# An antibody Fv against a Micromonosporaceae flavin reductase

The starting design is an antibody Fv that sits across a helix and the following loop of a flavin reductase from Micromonosporaceae. All structures and binding effects described here come from computation, and none has been measured at the bench.

Target sequence: MEEHLPERPSWDCGKCGEAWPCAIAKVNLSIEYLGGRSALLLYLGIQHWEAFDDYTASGAIPADLHERFLGWVR

Starting design: VH: QVQLVQSGAEVKKPGSSVKVSCKASGYTSDYSGISWVRQAPGQGLEYLGYINPFFRLKNYNDKFKGRVTITADKSTSTAYMELSSLRSEDTAVYYCARNDYKDGKELDQVWGQGTMVTVSS VL: DVVMTQSPLSLPVTLGQPASISCRSSQSSSSIFNPPVYYWFQQRPGQSPRRLIYKASNRDSGVPDRFSGSGSGTDFTLKISRVEAEDVGVYYCMQLFESTRTFGQGTKLEIK

Numbering runs sequentially along each chain and follows no antibody scheme. The light chain lies against the target helix at His48, Trp49, Phe52 and Thr56. Both chains meet the stretch from Ala57 to Ala63, where the helix runs into a loop and offers its backbone for hydrogen bonds. The heavy chain also reaches target Pro9 and Ser10, and heavy Arg56 forms a salt bridge with target Asp12.

Each mutant is made from, and compared with, the best design so far, called the incumbent.

## CDR-H3 and CDR-L1 along the helix

Heavy D100Y leaves predicted binding about the same. This CDR-H3 aspartate only grazes target Ala57, and the tyrosine finds no lasting partner. Hydrogen bonds appear nearby, from heavy Gly33 to the backbone of target Ser58 and from heavy Asn99 to that of target Ala57, but they bring no net benefit. The starting design remains the incumbent.

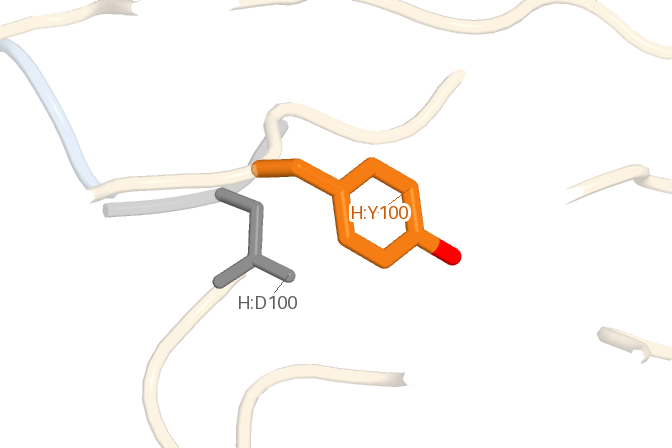
Heavy D100Y, with the old side chain gray and the new one orange; target residues, blue in the close-ups, are too distant to be drawn here. These views use one predicted model apiece and draw its polar contacts as dashes; the discussion ignores those that don't recur across predictions.

Light F33L is predicted to be harmless, though it offers no gain and is not kept. In CDR-L1, Phe33 rests against target His66 and hydrogen-bonds through its backbone to target His48. Leucine preserves both interactions and also reaches target Leu70, so the aromatic ring appears dispensable.

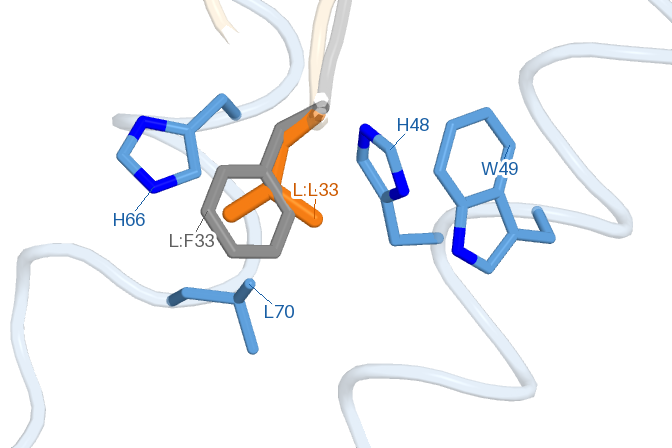
Light F33L with target His48, Trp49, His66 and Leu70.

With heavy E106Y, predicted binding is essentially unchanged. The CDR-H3 glutamate lies against target Ala57. Tyrosine keeps that contact, leans on target Thr56 and hydrogen-bonds to its backbone. Meanwhile light Lys55 loses its own contact with Thr56, so one interaction may simply be traded for another. Glutamate stays.

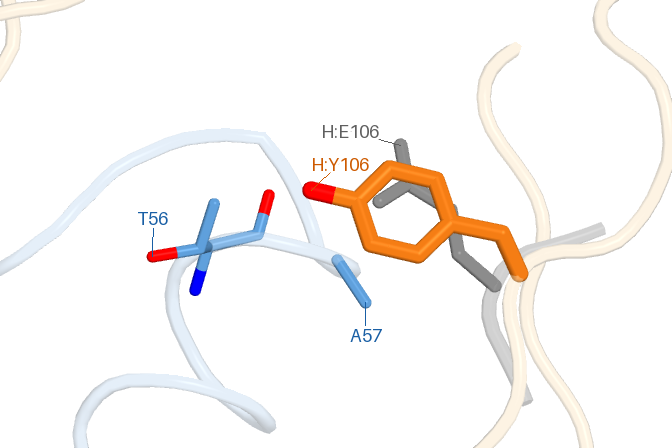
Heavy E106Y beside target Thr56 and Ala57.

Light N34G makes predicted binding far weaker and is dropped. Asn34 of CDR-L1 only brushes target Phe52, Ile61, Pro62 and Ala63, yet the glycine mutant cannot be placed reliably on the target. Such faint contacts hardly explain the loss. Glycine's extra backbone freedom may loosen the loop that presents light Phe33 and Pro35 to the helix.

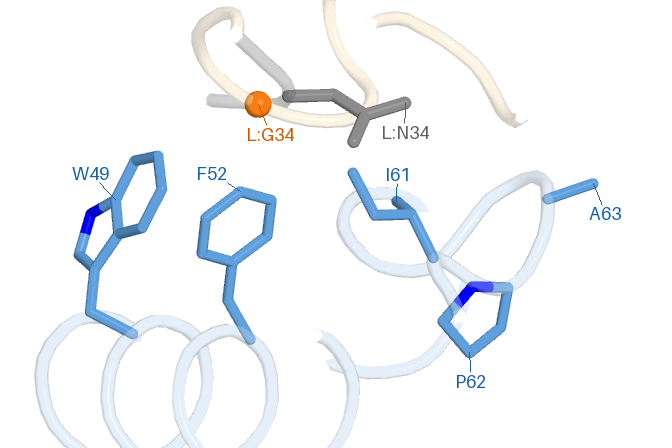
Light N34G among target Trp49, Phe52, Ile61, Pro62 and Ala63.

Light F33Q is neutral in the prediction, and the incumbent stands. Glutamine still lies against target His66, although the backbone hydrogen bond to target His48 is gone. Since aromatic, aliphatic and polar side chains all fare alike, this position seems undemanding.

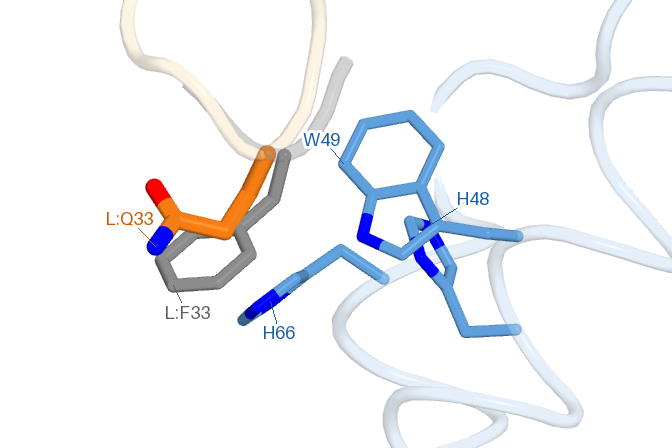
Light F33Q with target His48, Trp49 and His66.

## Around the target loop from Gly59 to Ala63

Heavy G33K is predicted to be very harmful and is discarded. Gly33 of CDR-H1 sits just within reach of target Ser58, at the end of the helix, and with lysine there the complex has no dependable arrangement. A likely reading is that this close approach leaves no room for a long, charged side chain. A residue can matter through its small size even when it touches little.

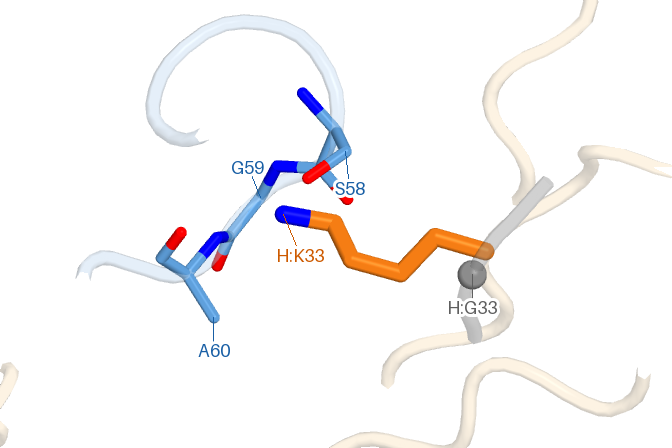
Heavy G33K laid onto the incumbent's pose, with target Ser58, Gly59 and Ala60.

Predicted binding holds level with light E98L, which is not adopted. Glu98 of CDR-L3 makes a backbone-to-backbone hydrogen bond with target Ile61 and contacts target Ala63. Leucine does the same, as suits an interaction that depends mostly on the main chain. The bond from light Phe33 to target His48 disappears, again at no evident cost.

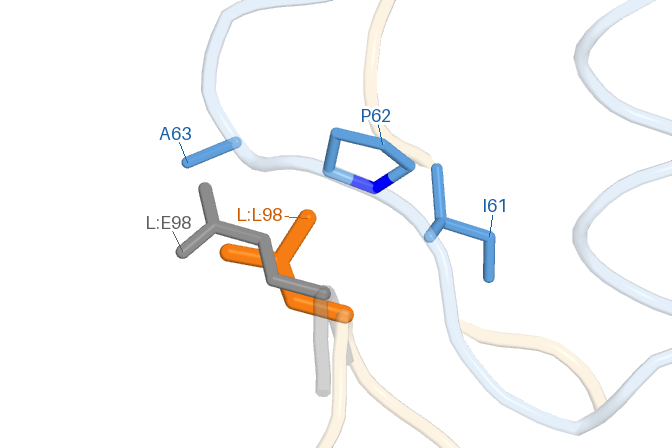
Light E98L alongside target Ile61, Pro62 and Ala63.

Next door, light S99R gives weaker predicted binding, so serine stays. Serine has only glancing contact with target Ala60 and Ile61. Arginine extends that to Pro62 and Ala63 without settling against any of them. These nonpolar side chains offer its charge no partner, which, along with its bulk, may account for the penalty.

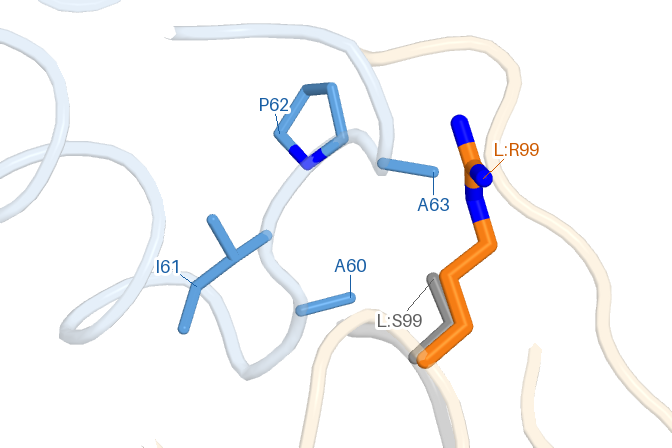
Light S99R with target Ala60, Ile61, Pro62 and Ala63.

Light N34V is predicted to be harmless but does not displace the incumbent. Valine skims target Phe52, Ile61, Pro62 and Ala63 as asparagine does, plus Leu65 and His66. Set beside the glycine mutant, this suggests that the amide is unnecessary, and that the position needs a side chain to fill space or restrain the loop.

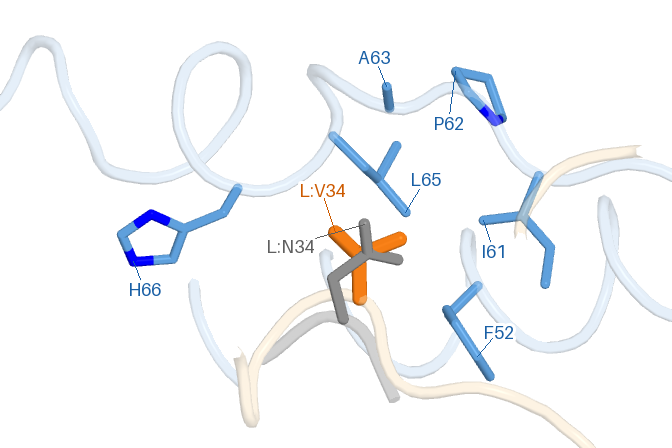
Light N34V among target Phe52, Ile61, Pro62, Ala63, Leu65 and His66.

For light L96T, predicted binding is weaker, and the substitution is set aside. Leu96 of CDR-L3 makes a hydrophobic contact with target Ile61, whereas the threonine mutant yields no trustworthy binding geometry. Shorter, more polar and branched near the backbone, threonine probably cannot stand in for leucine against that side chain.

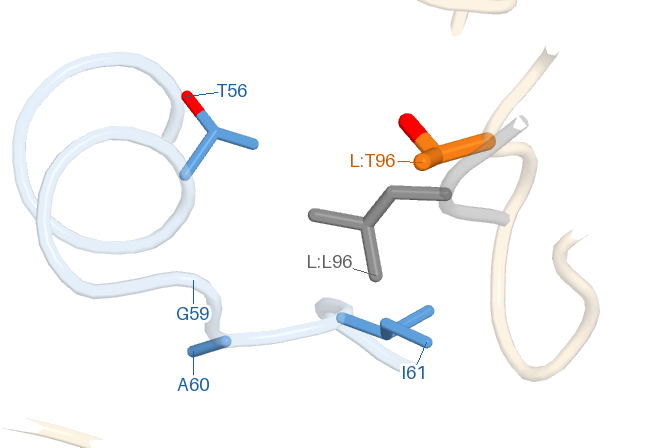
Light L96T with target Thr56, Gly59, Ala60 and Ile61.

Light R101Q gives stronger predicted binding and becomes the incumbent. The CDR-L3 arginine hydrogen-bonds to the backbone of target Gly59, which glutamine scarcely reaches. The gains appear on the other chain: heavy Tyr50 adds a hydrogen bond and close contact with target Ser58, and heavy Leu57 meets target Pro62. Removing a bulky, charged group may let the target loop settle against CDR-H2, outweighing the lost bond.

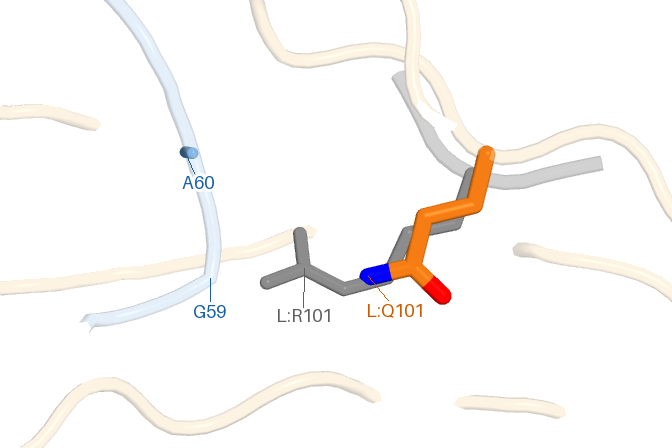
Light R101Q beside target Gly59 and Ala60.

## CDR-H2 at Pro9 and Ser10

Heavy F54G is predicted to be helpful, and it joins light R101Q in the incumbent. Before the substitution, Phe54 lies against target Pro9 and Ser10. Glycine has no persistent contact, but heavy Tyr31 now reaches Ser10. The ring may have been crowding this patch, or glycine may suit the turn of CDR-H2 better; the contacts alone do not decide between them.

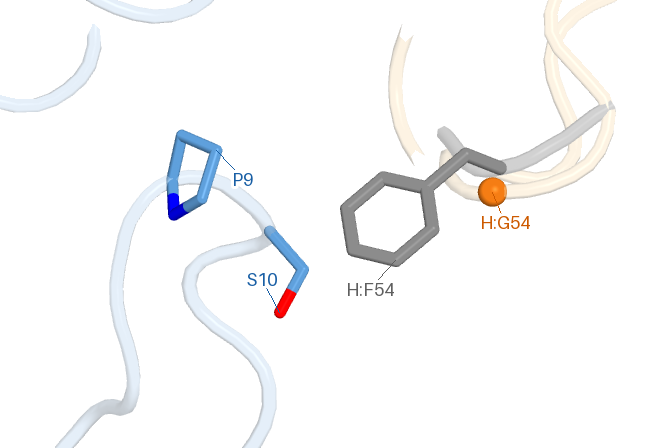
Heavy F54G with target Pro9 and Ser10.

## Where the helix meets the loop

With light L96I, predicted binding is far weaker, and leucine is retained. In the incumbent, Leu96 spans target Gly59, Ala60 and Ile61, while isoleucine holds only Ile61.

The effect spreads. Heavy Leu57 leaves target Ala60, light Pro35 leaves target Trp49, and light Phe33 loses its bond to target His48. New contacts from light Phe33 to target Leu70 and light Asn34 to target Phe52 do not compensate, nor does a hydrogen bond from light Lys55 to target Thr56. Isoleucine and threonine both branch at the beta carbon, so the site appears to need leucine's shape, with hydrophobicity alone falling short.

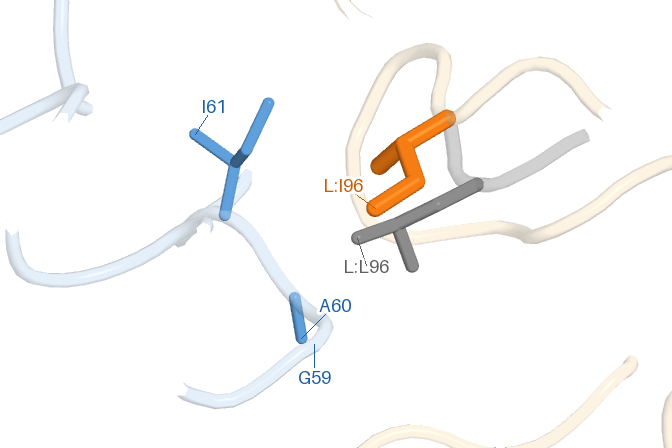
Light L96I against target Gly59, Ala60 and Ile61.

Light K55V is predicted to be harmful and is not carried forward. The CDR-L2 lysine lies along target Thr56, which the shorter valine hardly reaches. Lost reach is a plausible cause, and removing a positive charge near target Asp53 may contribute, although the incumbent shows no salt bridge there.

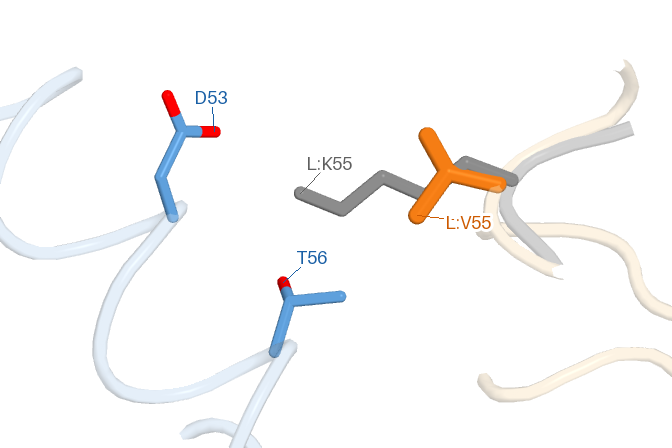
Light K55V near target Asp53 and Thr56.

Heavy N99K weakens predicted binding, leaving the incumbent in place. Asn99 of CDR-H3 fits against target Ser58 and Gly59, whereas lysine merely skirts Thr56 and Ala57. Heavy Asn52 gains a hydrogen bond to the Ser58 backbone, and light Lys55 a salt bridge with target Asp53. However, heavy Leu57 loses target Pro62 and light Leu96 loses target Ala60. The snug fit around the loop seems to be worth more than the added polar interactions.

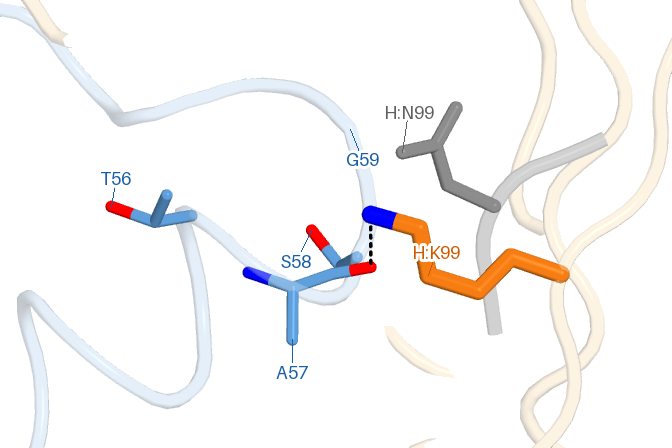
Heavy N99K with target Thr56, Ala57, Ser58 and Gly59.

## The flanks at Trp49 and Pro9

Light I32F makes no appreciable difference to predicted binding and is left out. The CDR-L1 isoleucine only just meets target Trp49. Phenylalanine rests fully against it, and neighbouring light Phe33 adds contacts with target His48 and Leu70. Why the extra contact brings no benefit is not evident.

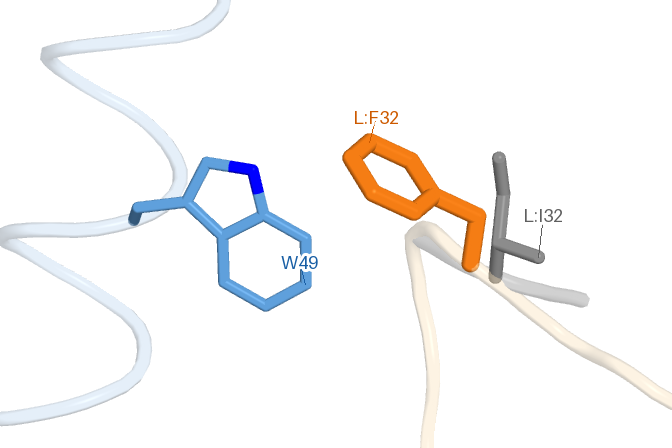
Light I32F beside target Trp49.

Heavy Y31T is predicted to be harmless, with no advantage over the incumbent. Tyr31 of CDR-H1 covers target Pro9 and Ser10, while threonine keeps only Pro9. The ring's reach to Ser10 therefore seems to count for little by itself. Tyrosine stays.

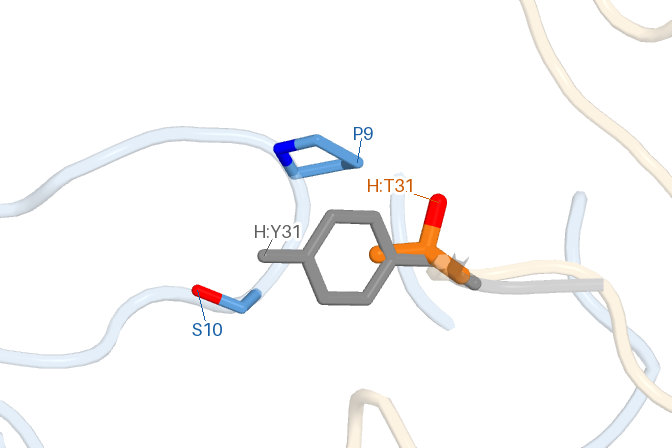
Heavy Y31T with target Pro9 and Ser10.

Predicted binding is stronger with heavy F55N, which is carried forward. Phe55 of CDR-H2 contacts target Pro9, Ser10, Tyr55 and Ser58, and asparagine retains only Ser10 and Tyr55. Light Glu98 also ends up near target Asp64, a like-charge pairing that would normally be unfavorable. The contacts thus do not explain the gain. Possibly a small amide suits the hydroxyl-bearing target residues better than a phenyl ring does.

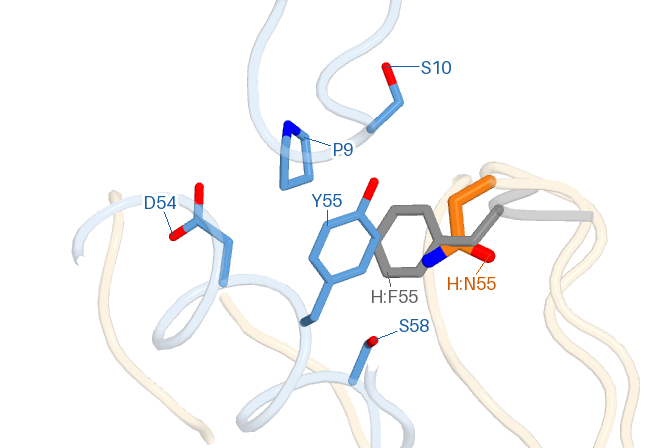
Heavy F55N among target Pro9, Ser10, Asp54, Tyr55 and Ser58.

## The whole interface

The best design of the series combines light R101Q with heavy F54G/F55N. Its predicted binding is far stronger than the starting design's, and its interface is modelled with confidence.

Final design: VH: QVQLVQSGAEVKKPGSSVKVSCKASGYTSDYSGISWVRQAPGQGLEYLGYINPGNRLKNYNDKFKGRVTITADKSTSTAYMELSSLRSEDTAVYYCARNDYKDGKELDQVWGQGTMVTVSS VL: DVVMTQSPLSLPVTLGQPASISCRSSQSSSSIFNPPVYYWFQQRPGQSPRRLIYKASNRDSGVPDRFSGSGSGTDFTLKISRVEAEDVGVYYCMQLFESTQTFGQGTKLEIK

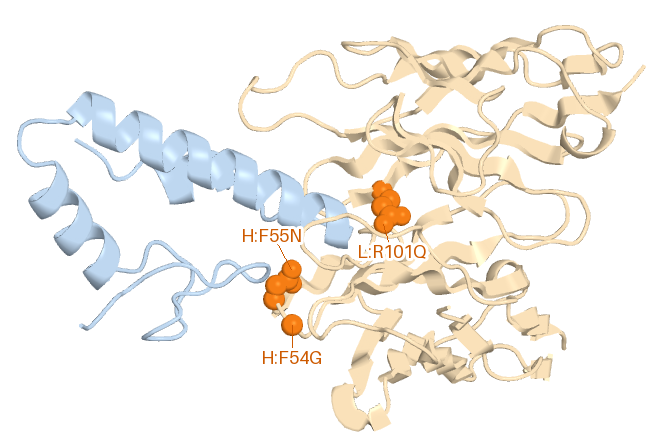
The whole final complex, with the target pale blue, the binder pale orange and the side chains that differ from the start as orange spheres.

The predictions favor a binder that fits closely around target Ser58 to Ala63. Heavy Tyr50 supplies hydrogen bonds to Ser58, compact heavy Asn99 sits against Ser58 and Gly59, and heavy Leu57 and light Leu96 cover the nonpolar loop. Light Glu98 and Ser99 hydrogen-bond to the backbone of target Ile61 in the final model. Around this core, the preferred residues are glycine at heavy 33, serine at light 99 and glutamine over arginine at light 101.

Along the helix, nonpolar light Pro35 and Val37 cover target Trp49, Phe52 and Thr56. Light 34 accepts asparagine or valine, and light 55 does better with lysine than valine, although it is not among the final model's main contacts. On the other flank, heavy Tyr101 touches target Pro9 and Ala57, heavy Arg56 keeps its salt bridge to target Asp12, and glycine and asparagine are favored over phenylalanine at heavy 54 and 55, respectively. Heavy 31, 100 and 106 and light 32, 33 and 98 tolerate the substitutions tried.

The predictions argue against long, positively charged side chains beside the target loop, beta-branched residues at light 96 and glycine at light 34. They give no reason to add aromatic rings merely to increase contact.